# Mutating a nanobody against a Devosia YCII-related protein

The target was a YCII-related domain-containing protein from Devosia sp., possibly a single domain of it.

Target sequence: MRWIAIFTNKVNTQKLREAHLQAHLEYFSAQTKITLAGSTTPHGSSASNGGVWVIKDASYEEALKICEDDPFFIAGLRQRIDLFEYKVAPKFENAV

Starting nanobody (VHH): QVQLVESGGGLVQAGGSLRLSCAASGYTSSIHRVGWFRQAPGKEREGVAAMRLIDGSTLYADSVKGRFTISRDKGKNTVYLQMDSLKPEDTATYYCAAYLFIGGTIYGPHWGQGTQVTVSS

Predicted complex (target, then binder):
Amino acid sequence: MRWIAIFTNKVNTQKLREAHLQAHLEYFSAQTKITLAGSTTPHGSSASNGGVWVIKDASYEEALKICEDDPFFIAGLRQRIDLFEYKVAPKFENAV
Amino acid sequence: QVQLVESGGGLVQAGGSLRLSCAASGYTSSIHRVGWFRQAPGKEREGVAAMRLIDGSTLYADSVKGRFTISRDKGKNTVYLQMDSLKPEDTATYYCAAYLFIGGTIYGPHWGQGTQVTVSS
Repeated sequence: MRWIAIFTNKVNTQKLREAHLQAHLEYFSAQTKITLAGSTTPHGSSASNGGVWVIKDASYEEALKICEDDPFFIAGLRQRIDLFEYKVAPKFENAV
Repeated sequence: QVQLVESGGGLVQAGGSLRLSCAASGYTSSIHRVGWFRQAPGKEREGVAAMRLIDGSTLYADSVKGRFTISRDKGKNTVYLQMDSLKPEDTATYYCAAYLFIGGTIYGPHWGQGTQVTVSS
């Protein structure tokens, strides 16, 4: 089963993000089931407001645990996580 | 909306112990994860301990492992932080946090007002 996780950060958390960024990068790089990972930044801003992961070959509970074990989540950076089943059009099946 | 009330903070000598309590009300059946955070003056708020309510699994910051224990009272919607072998570096405002799980979305952290812990040398 494939999942999309959409992360929304709490406002005014750039210093908190910087403090945990190295641990966050190490964490998701070690997760073999994360097939896409990136941060988001609002147009006109220099600060990240969240990110997106695609998680492949996982149950819902596995995908949820992957999101909750993230150092950014543990540090309280994420205000919201949307974790939805993600259906990919056949042309893009191997891209994510 | 979930409401969280912390208690049990105070002044304690280094090496001493405190037990913090967090009473939850509202949306308590949706609470998926609870935790304790702390914030010292001039520093960012940091996670200290957390518990997933579905399976009871726990997580601790390295700086408190072996000294702090998170637990819960299932019947009272209350979460505890037992803090032993306290150090001056543990001085901070301690916040209870709850994460709600509704319709495939995790919301939070929702914060309490905080309780002060001061550890004197």

Numbering runs sequentially along each chain, with no antibody scheme. The site on the target combined a helical surface, including Y60, L64, E68, F73 and I74, with a strand running from Q79 to L83. The starting binder laid CDR3 along that strand, while CDR1 and CDR2 met the helices. All structures and outcomes here were computed, with no experiments behind them.

## Candidate 1: R52A

Binder R52, in CDR2, formed salt bridges with target E61 and E68. R52A was evaluated for its effect on binding, and the predicted call was unfavorable.

The mutant could not be placed on the target with confidence. Alanine has neither the charge nor the reach of arginine, so it probably cost the binder an anchor on this acidic patch. R52 stayed.

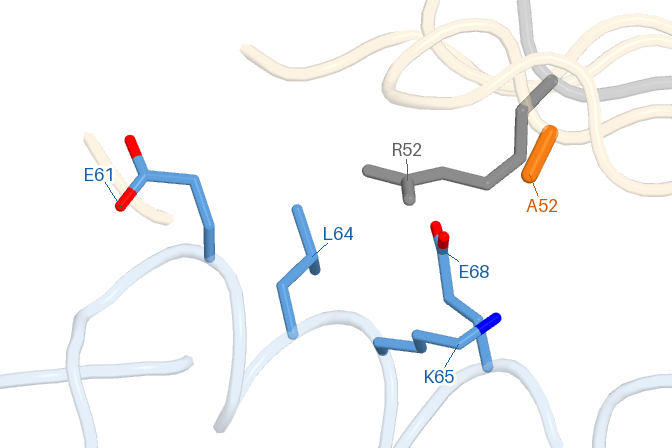
R52A, with the old side chain in gray, the new one in orange, and target E61, L64, K65 and E68 in blue. Here and below, any dashes link polar atoms that lie close in one sampled model; the description keeps to bonds found in a majority of the models.

## Candidate 2: G104L

In CDR3, binder G104 shared a backbone hydrogen bond with target L83. In the prediction, G104L seemed to hurt binding.

No reliable binding mode emerged, and the mutation was dropped. Glycine allows backbone angles that other residues resist, and a branched, greasy side chain may have strained this loop without offering enough in return.

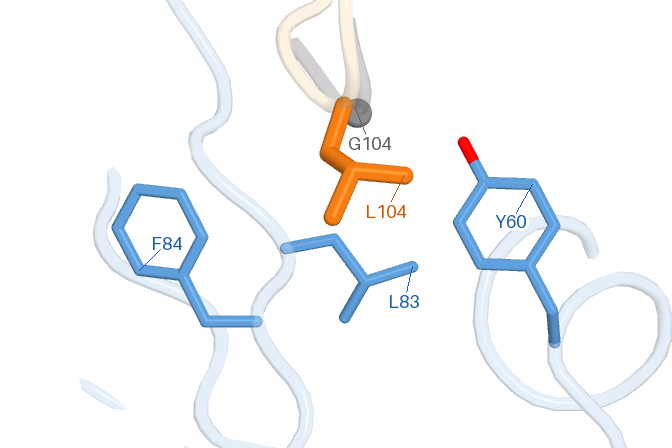
G104L beside target Y60, L83 and F84.

## Candidate 3: Y99W/G104I

Binder Y99, also in CDR3, rested against target F73, while G104 paired with the backbone of target L83. Under Y99W/G104I, predicted affinity moved downward from the starting design, which was retained.

The complex was too uncertain to read contacts from. Tryptophan might have crowded F73, or isoleucine might have disturbed the strand pairing, but this candidate could not separate the two.

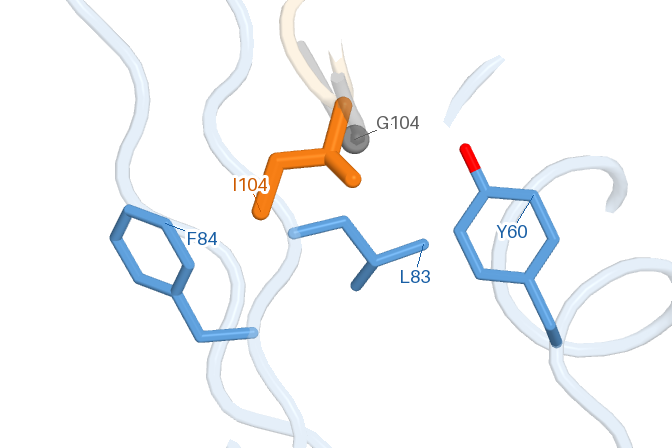
G104I with target Y60, L83 and F84.

## Candidate 4: S29D/R33K

Both mutations fell in CDR1, where S29 had no consistent partner and R33 leaned on target F73. The prediction placed S29D/R33K below the best design so far.

Neither was kept, and there was no dependable structure to explain the result. Lysine preserves the charge but lacks arginine's flat guanidinium group, which may have mattered, though a cost from the aspartate could not be excluded.

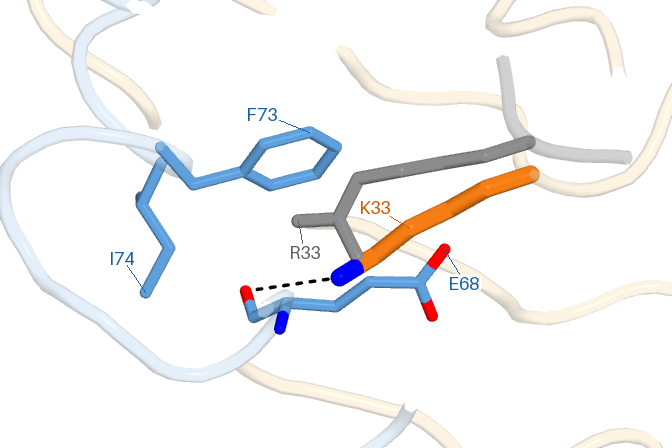
R33K near target E68, F73 and I74.

## Candidate 5: T105S/I106Y/Y107G

In CDR3, T105 and Y107 both lay against target R80, and T105 hydrogen-bonded to target D82. Between them, binder I106 nestled among target L64, E68, F73 and I81 and paired with the I81 backbone. Honestly, the modelled triple mutant looked like a step backward.

It found no convincing position on the target and was discarded. Tyrosine may have been too large for that hollow, while serine and glycine could have reduced packing and loosened the strand.

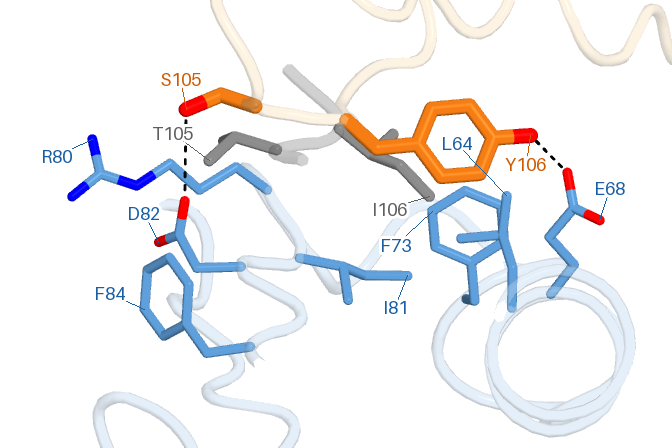
I106Y and T105S among target L64, E68, F73, R80, I81 and D82.

## Candidate 6: R33L/R52Y/G104L/I106F

This set altered all three CDRs. R33 had touched target F73, R52 had paired with target E61 and E68, and G104 and I106 had held the target strand, with I106 reaching toward the helices. Once evaluated, the combination drew an unfavorable binding prediction.

Its contacts could not be established, and the starting design stood. G104L and the removal of R52 had each been unfavorable alone, so little could be inferred about R33L or I106F.

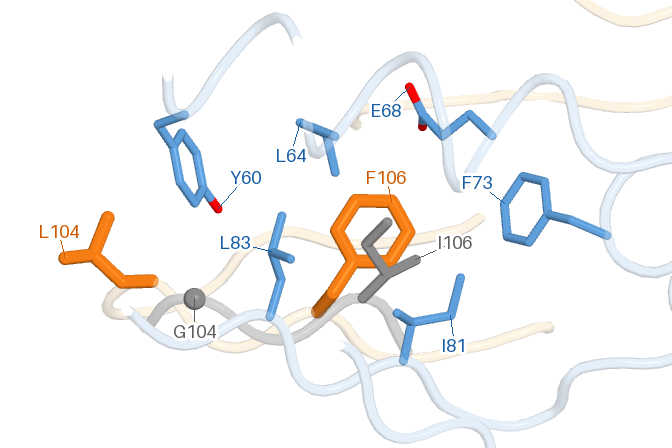
I106F and G104L laid onto the earlier design's pose, with target Y60, L64, E68, F73, I81 and L83.

## Candidate 7: G104I

Here isoleucine alone replaced the CDR3 glycine that bonded to the backbone of target L83. G104I seemed to hurt predicted binding and was not kept.

Again there was no trustworthy complex, so candidate 3 had not needed Y99W to fall behind. Together with G104L, this suggested that branched aliphatic side chains fitted poorly here, at least in the starting loop.

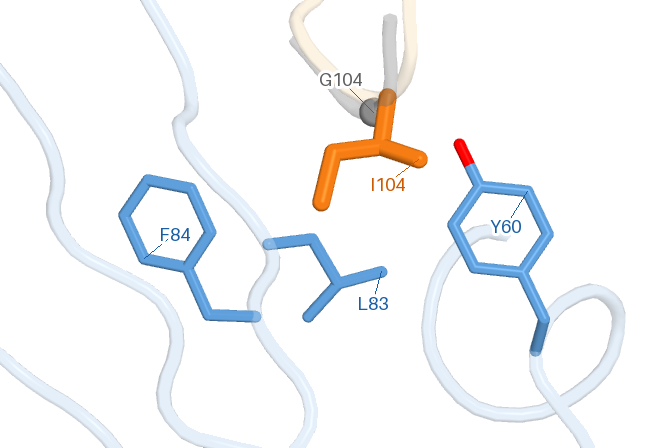
G104I next to target Y60, L83 and F84.

## Candidate 8: L59F/G103N/I106L

L59 in CDR2 touched target I74, and G103 in CDR3 only grazed target F84. Binder I106 filled the space among target L64, E68, F73 and I81. Under L59F/G103N/I106L, predicted affinity moved upward, and all three were carried forward.

F59 still met I74, and N103 remained marginal. L106 kept E68, F73 and I81, including the backbone bond, but no longer reached L64, which binder F101 picked up. Binder P109 eased away from target K10. Leucine's different branching may have let the loop settle better, although no mutation was isolated.

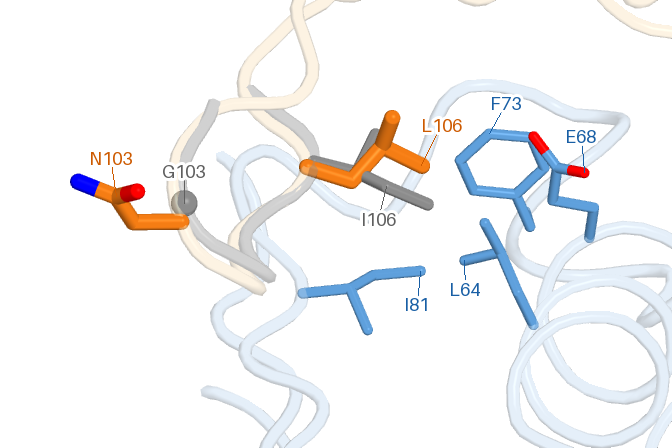
I106L and G103N, with target L64, E68, F73 and I81.

## Candidate 9: F101L

The ring of binder F101, in CDR3, contacted target Y60 and L64. The prediction placed F101L far above the best design so far, and it was adopted.

L101 retained only L64, so the contacts alone did not explain the large gain. Perhaps the smaller, more adaptable side chain relieved crowding against the helix while still covering a hydrophobic spot.

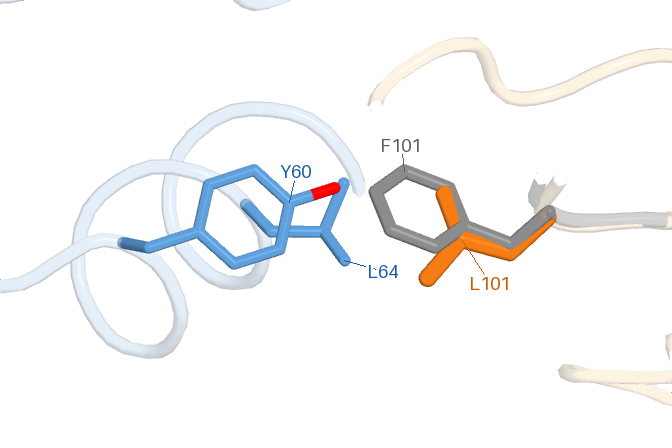
F101L beside target Y60 and L64.

## Candidate 10: S29D/Y99Q/T105A/P109W

S29 in CDR1 had no regular contact. In CDR3, Y99 lay on target F73, T105 met target R80 and hydrogen-bonded to D82, and P109 skimmed target K10, G76 and R78. Honestly, this mutant looked like an improvement in the prediction, and all four mutations stayed.

Q99 still touched F73 and added a hydrogen bond to its backbone, while W109 bonded to the backbone of target I74. A105 kept R80 but lost the D82 bond, and D29 stayed out of contact. Binder R33 shifted from F73 to target E68, bonding to its backbone, and binder H32 also settled against E68. Glutamine and tryptophan can both donate hydrogen bonds to exposed carbonyls, a plausible source of the gain, but the credit belonged to the set.

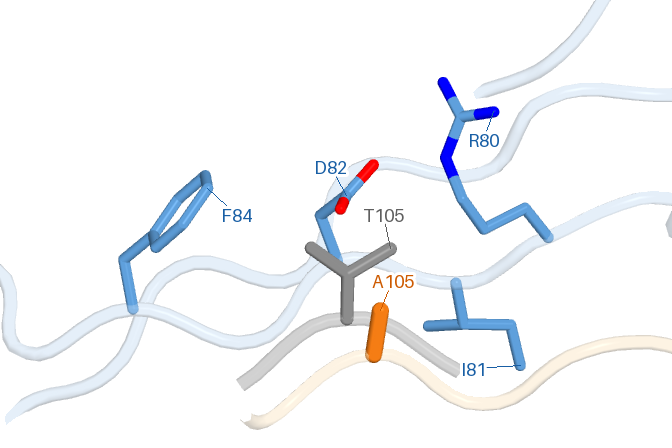
T105A with target R80, I81, D82 and F84.

## Candidate 11: Q99Y/L106I/W109P

Three CDR3 positions returned to their starting residues. Q99 and W109 had bonded to the backbone of target F73 and I74, and L106 now sat among target L64, E68, F73 and I81. On evaluation, the predicted call was strongly unfavorable, and the reversions were dropped.

I106 made the same contacts as leucine, but Y99 merely rested on F73 and P109 hardly reached the target. Binder R33 also lost its bond to the E68 backbone and a salt bridge with target D69. The loss of these polar links was the likeliest explanation.

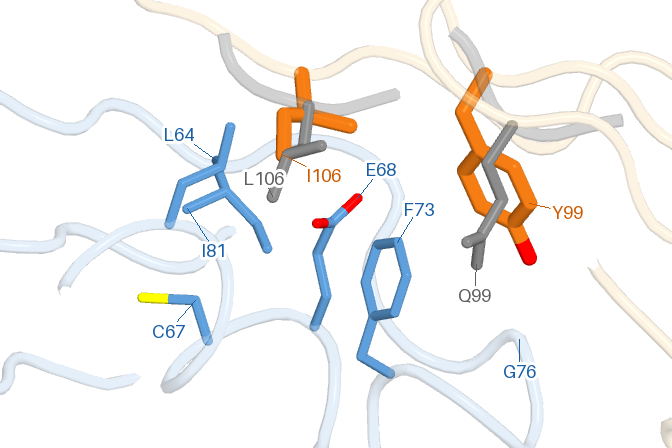
L106I and Q99Y among target L64, E68, F73, G76 and I81.

## Candidate 12: R33Y/Q99Y/Y107F

Binder R33 formed salt bridges with target E68 and D69, Q99 bonded to the backbone of target F73, and Y107 lay along target R80. The combination seemed to hurt predicted binding badly and was set aside.

No credible docked arrangement remained. Tyrosine could not replace R33's charge, and at position 99 it had lacked the backbone bond before. Both seemed likelier causes than the hydroxyl lost in Y107F, though none was tested alone.

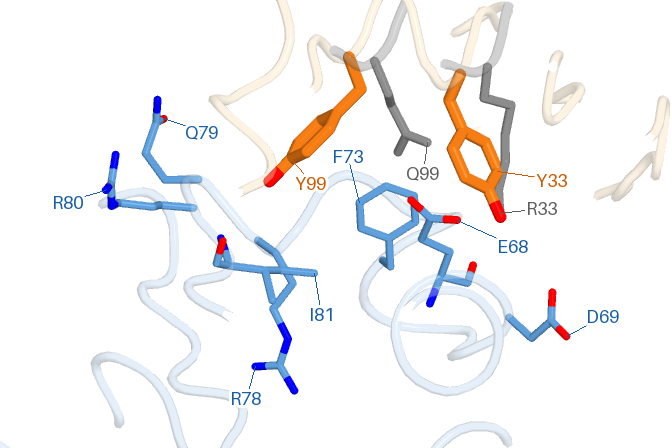
R33Y and Q99Y with target E68, D69, F73 and R80.

## Candidate 13: N103R

Binder N103, in CDR3, had no lasting contact with the target. Under N103R, predicted affinity essentially did not move, so asparagine stayed.

Arginine found no partner either. The position probably faced solvent, where extra length and charge mattered little.

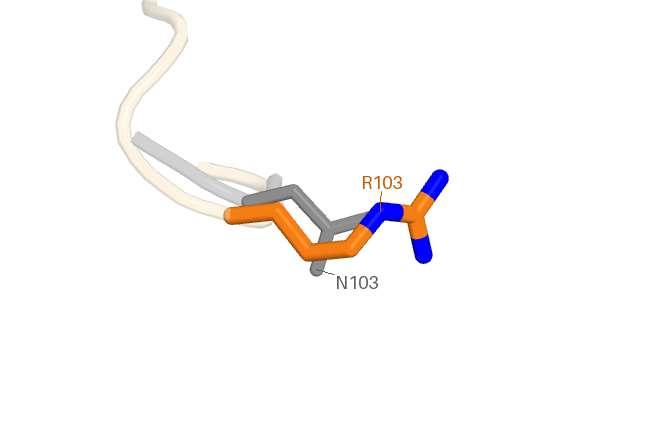
N103R, with no target residue close enough to be drawn.

## Candidate 14: Q99I/W109Y

Binder Q99 and W109 supplied CDR3's hydrogen bonds to the backbone of target F73 and I74. The prediction put Q99I/W109Y below the best design so far, which stayed unchanged.

Y109 preserved the I74 bond and added packing there, whereas I99 touched F73 without a hydrogen bond. Binder R33 lost its bond to the backbone of target E68 and approached the like-charged target K65, although binder R52 regained a salt bridge with target E61. Losing glutamine's amide was a reasonable suspect, but W109Y could have contributed.

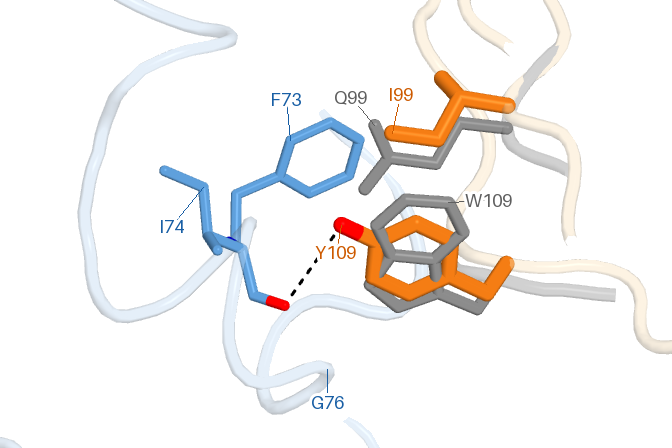
W109Y and Q99I near target F73, I74 and G76.

## Candidate 15: G104R/G108A

These two CDR3 glycines made backbone hydrogen bonds at opposite ends of the target strand, G104 with L83 and G108 with Q79. Honestly, the double mutant looked like a step backward for predicted binding, and it was not kept.

R104 exchanged the L83 bond for contact with target Y60. A108 kept its bond and pressed against Q79, while binder A105 gained contact with target D82. Either the lost bond or a methyl group in a tight spot could have outweighed the added packing.

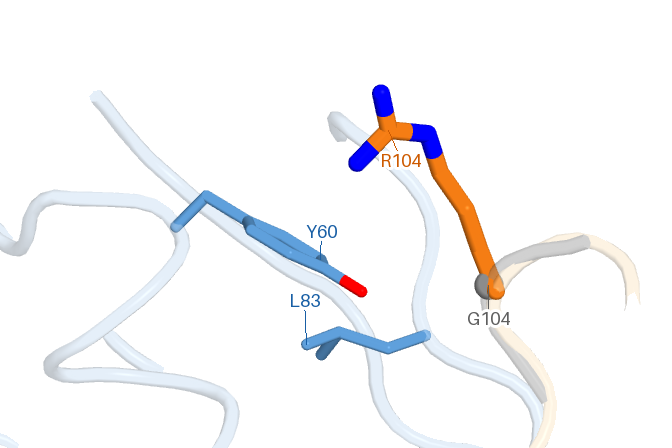
G104R with target Y60 and L83.

## Candidate 16: F59L/G104R

By now F59 in CDR2 had no stable contact, while binder G104 still bonded to target L83. F59L/G104R was evaluated for binding, and the predicted call was favorable, so both were kept.

L59 restored contact with target I74, and R104 again traded the L83 bond for target Y60. Arginine's flexible chain and flat tip can lie against an aromatic ring, perhaps offering what leucine and isoleucine had not, although those were tried in a different loop sequence. The contrast with candidate 15 cast suspicion on G108A, but F59L might instead have supplied the gain.

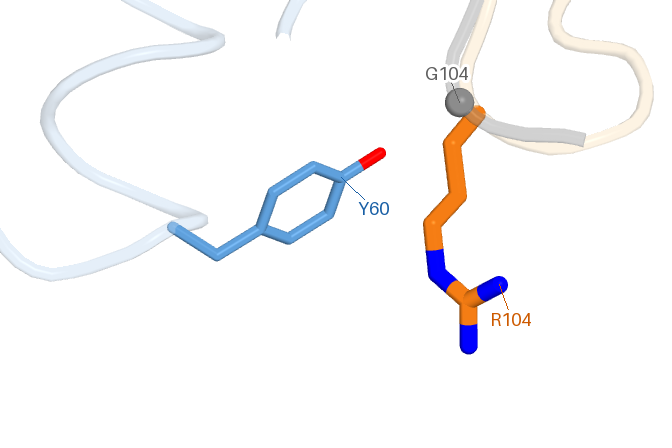
G104R beside target Y60.

## The final design and what the target favored

Candidate 16 was the best overall, predicted to bind far better than the start. It carried S29D/Y99Q/F101L/G103N/G104R/T105A/I106L/P109W, and its interface was modelled with confidence.

Final sequence: QVQLVESGGGLVQAGGSLRLSCAASGYTDSIHRVGWFRQAPGKEREGVAAMRLIDGSTLYADSVKGRFTISRDKGKNTVYLQMDSLKPEDTATYYCAAQLLINRALYGWHWGQGTQVTVSS

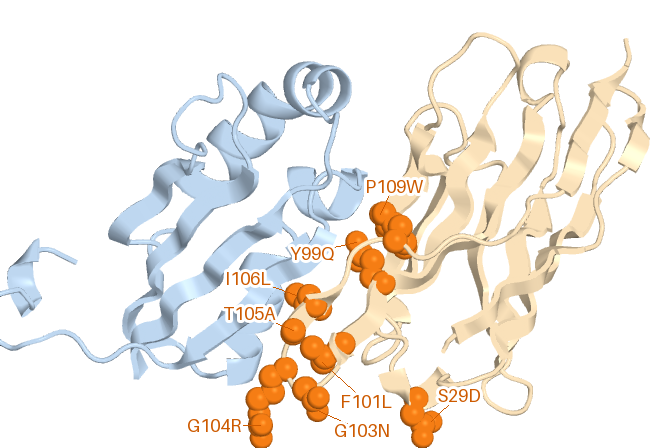
The whole final complex, with the target in pale blue, the binder in pale orange and side chains that differ from the start as orange spheres.

The predictions favored a CDR3 paired with the target strand, through backbone bonds from L106 to target I81 and from G108 to target Q79, with A105 and Y107 against target R80. Medium-sized hydrophobic side chains suited the helical surface: L106 between the strand and target L64 and F73, L59 on target I74, and L101 on target L64. F101L was the only gain traced to a single mutation.

Around that core, they favored hydrogen-bond donors at binder 99 and 109 for the backbone of target F73 and I74, and arginines at binder 33 and 52 for the acidic patch around target E68 and D69. Binder H32 also bonded to E68, framework E44 paired with target K15, and R104 was accommodated against target Y60. Binder 29 and 103 stayed off the interface.

The predictions argued against alanine at binder 52, phenylalanine at 101 and, in the starting loop, leucine or isoleucine at 104. Replacing R33 or Q99, putting an aromatic residue at 106, or adding a methyl at 108 also looked worth avoiding, though that evidence came only from combined mutations.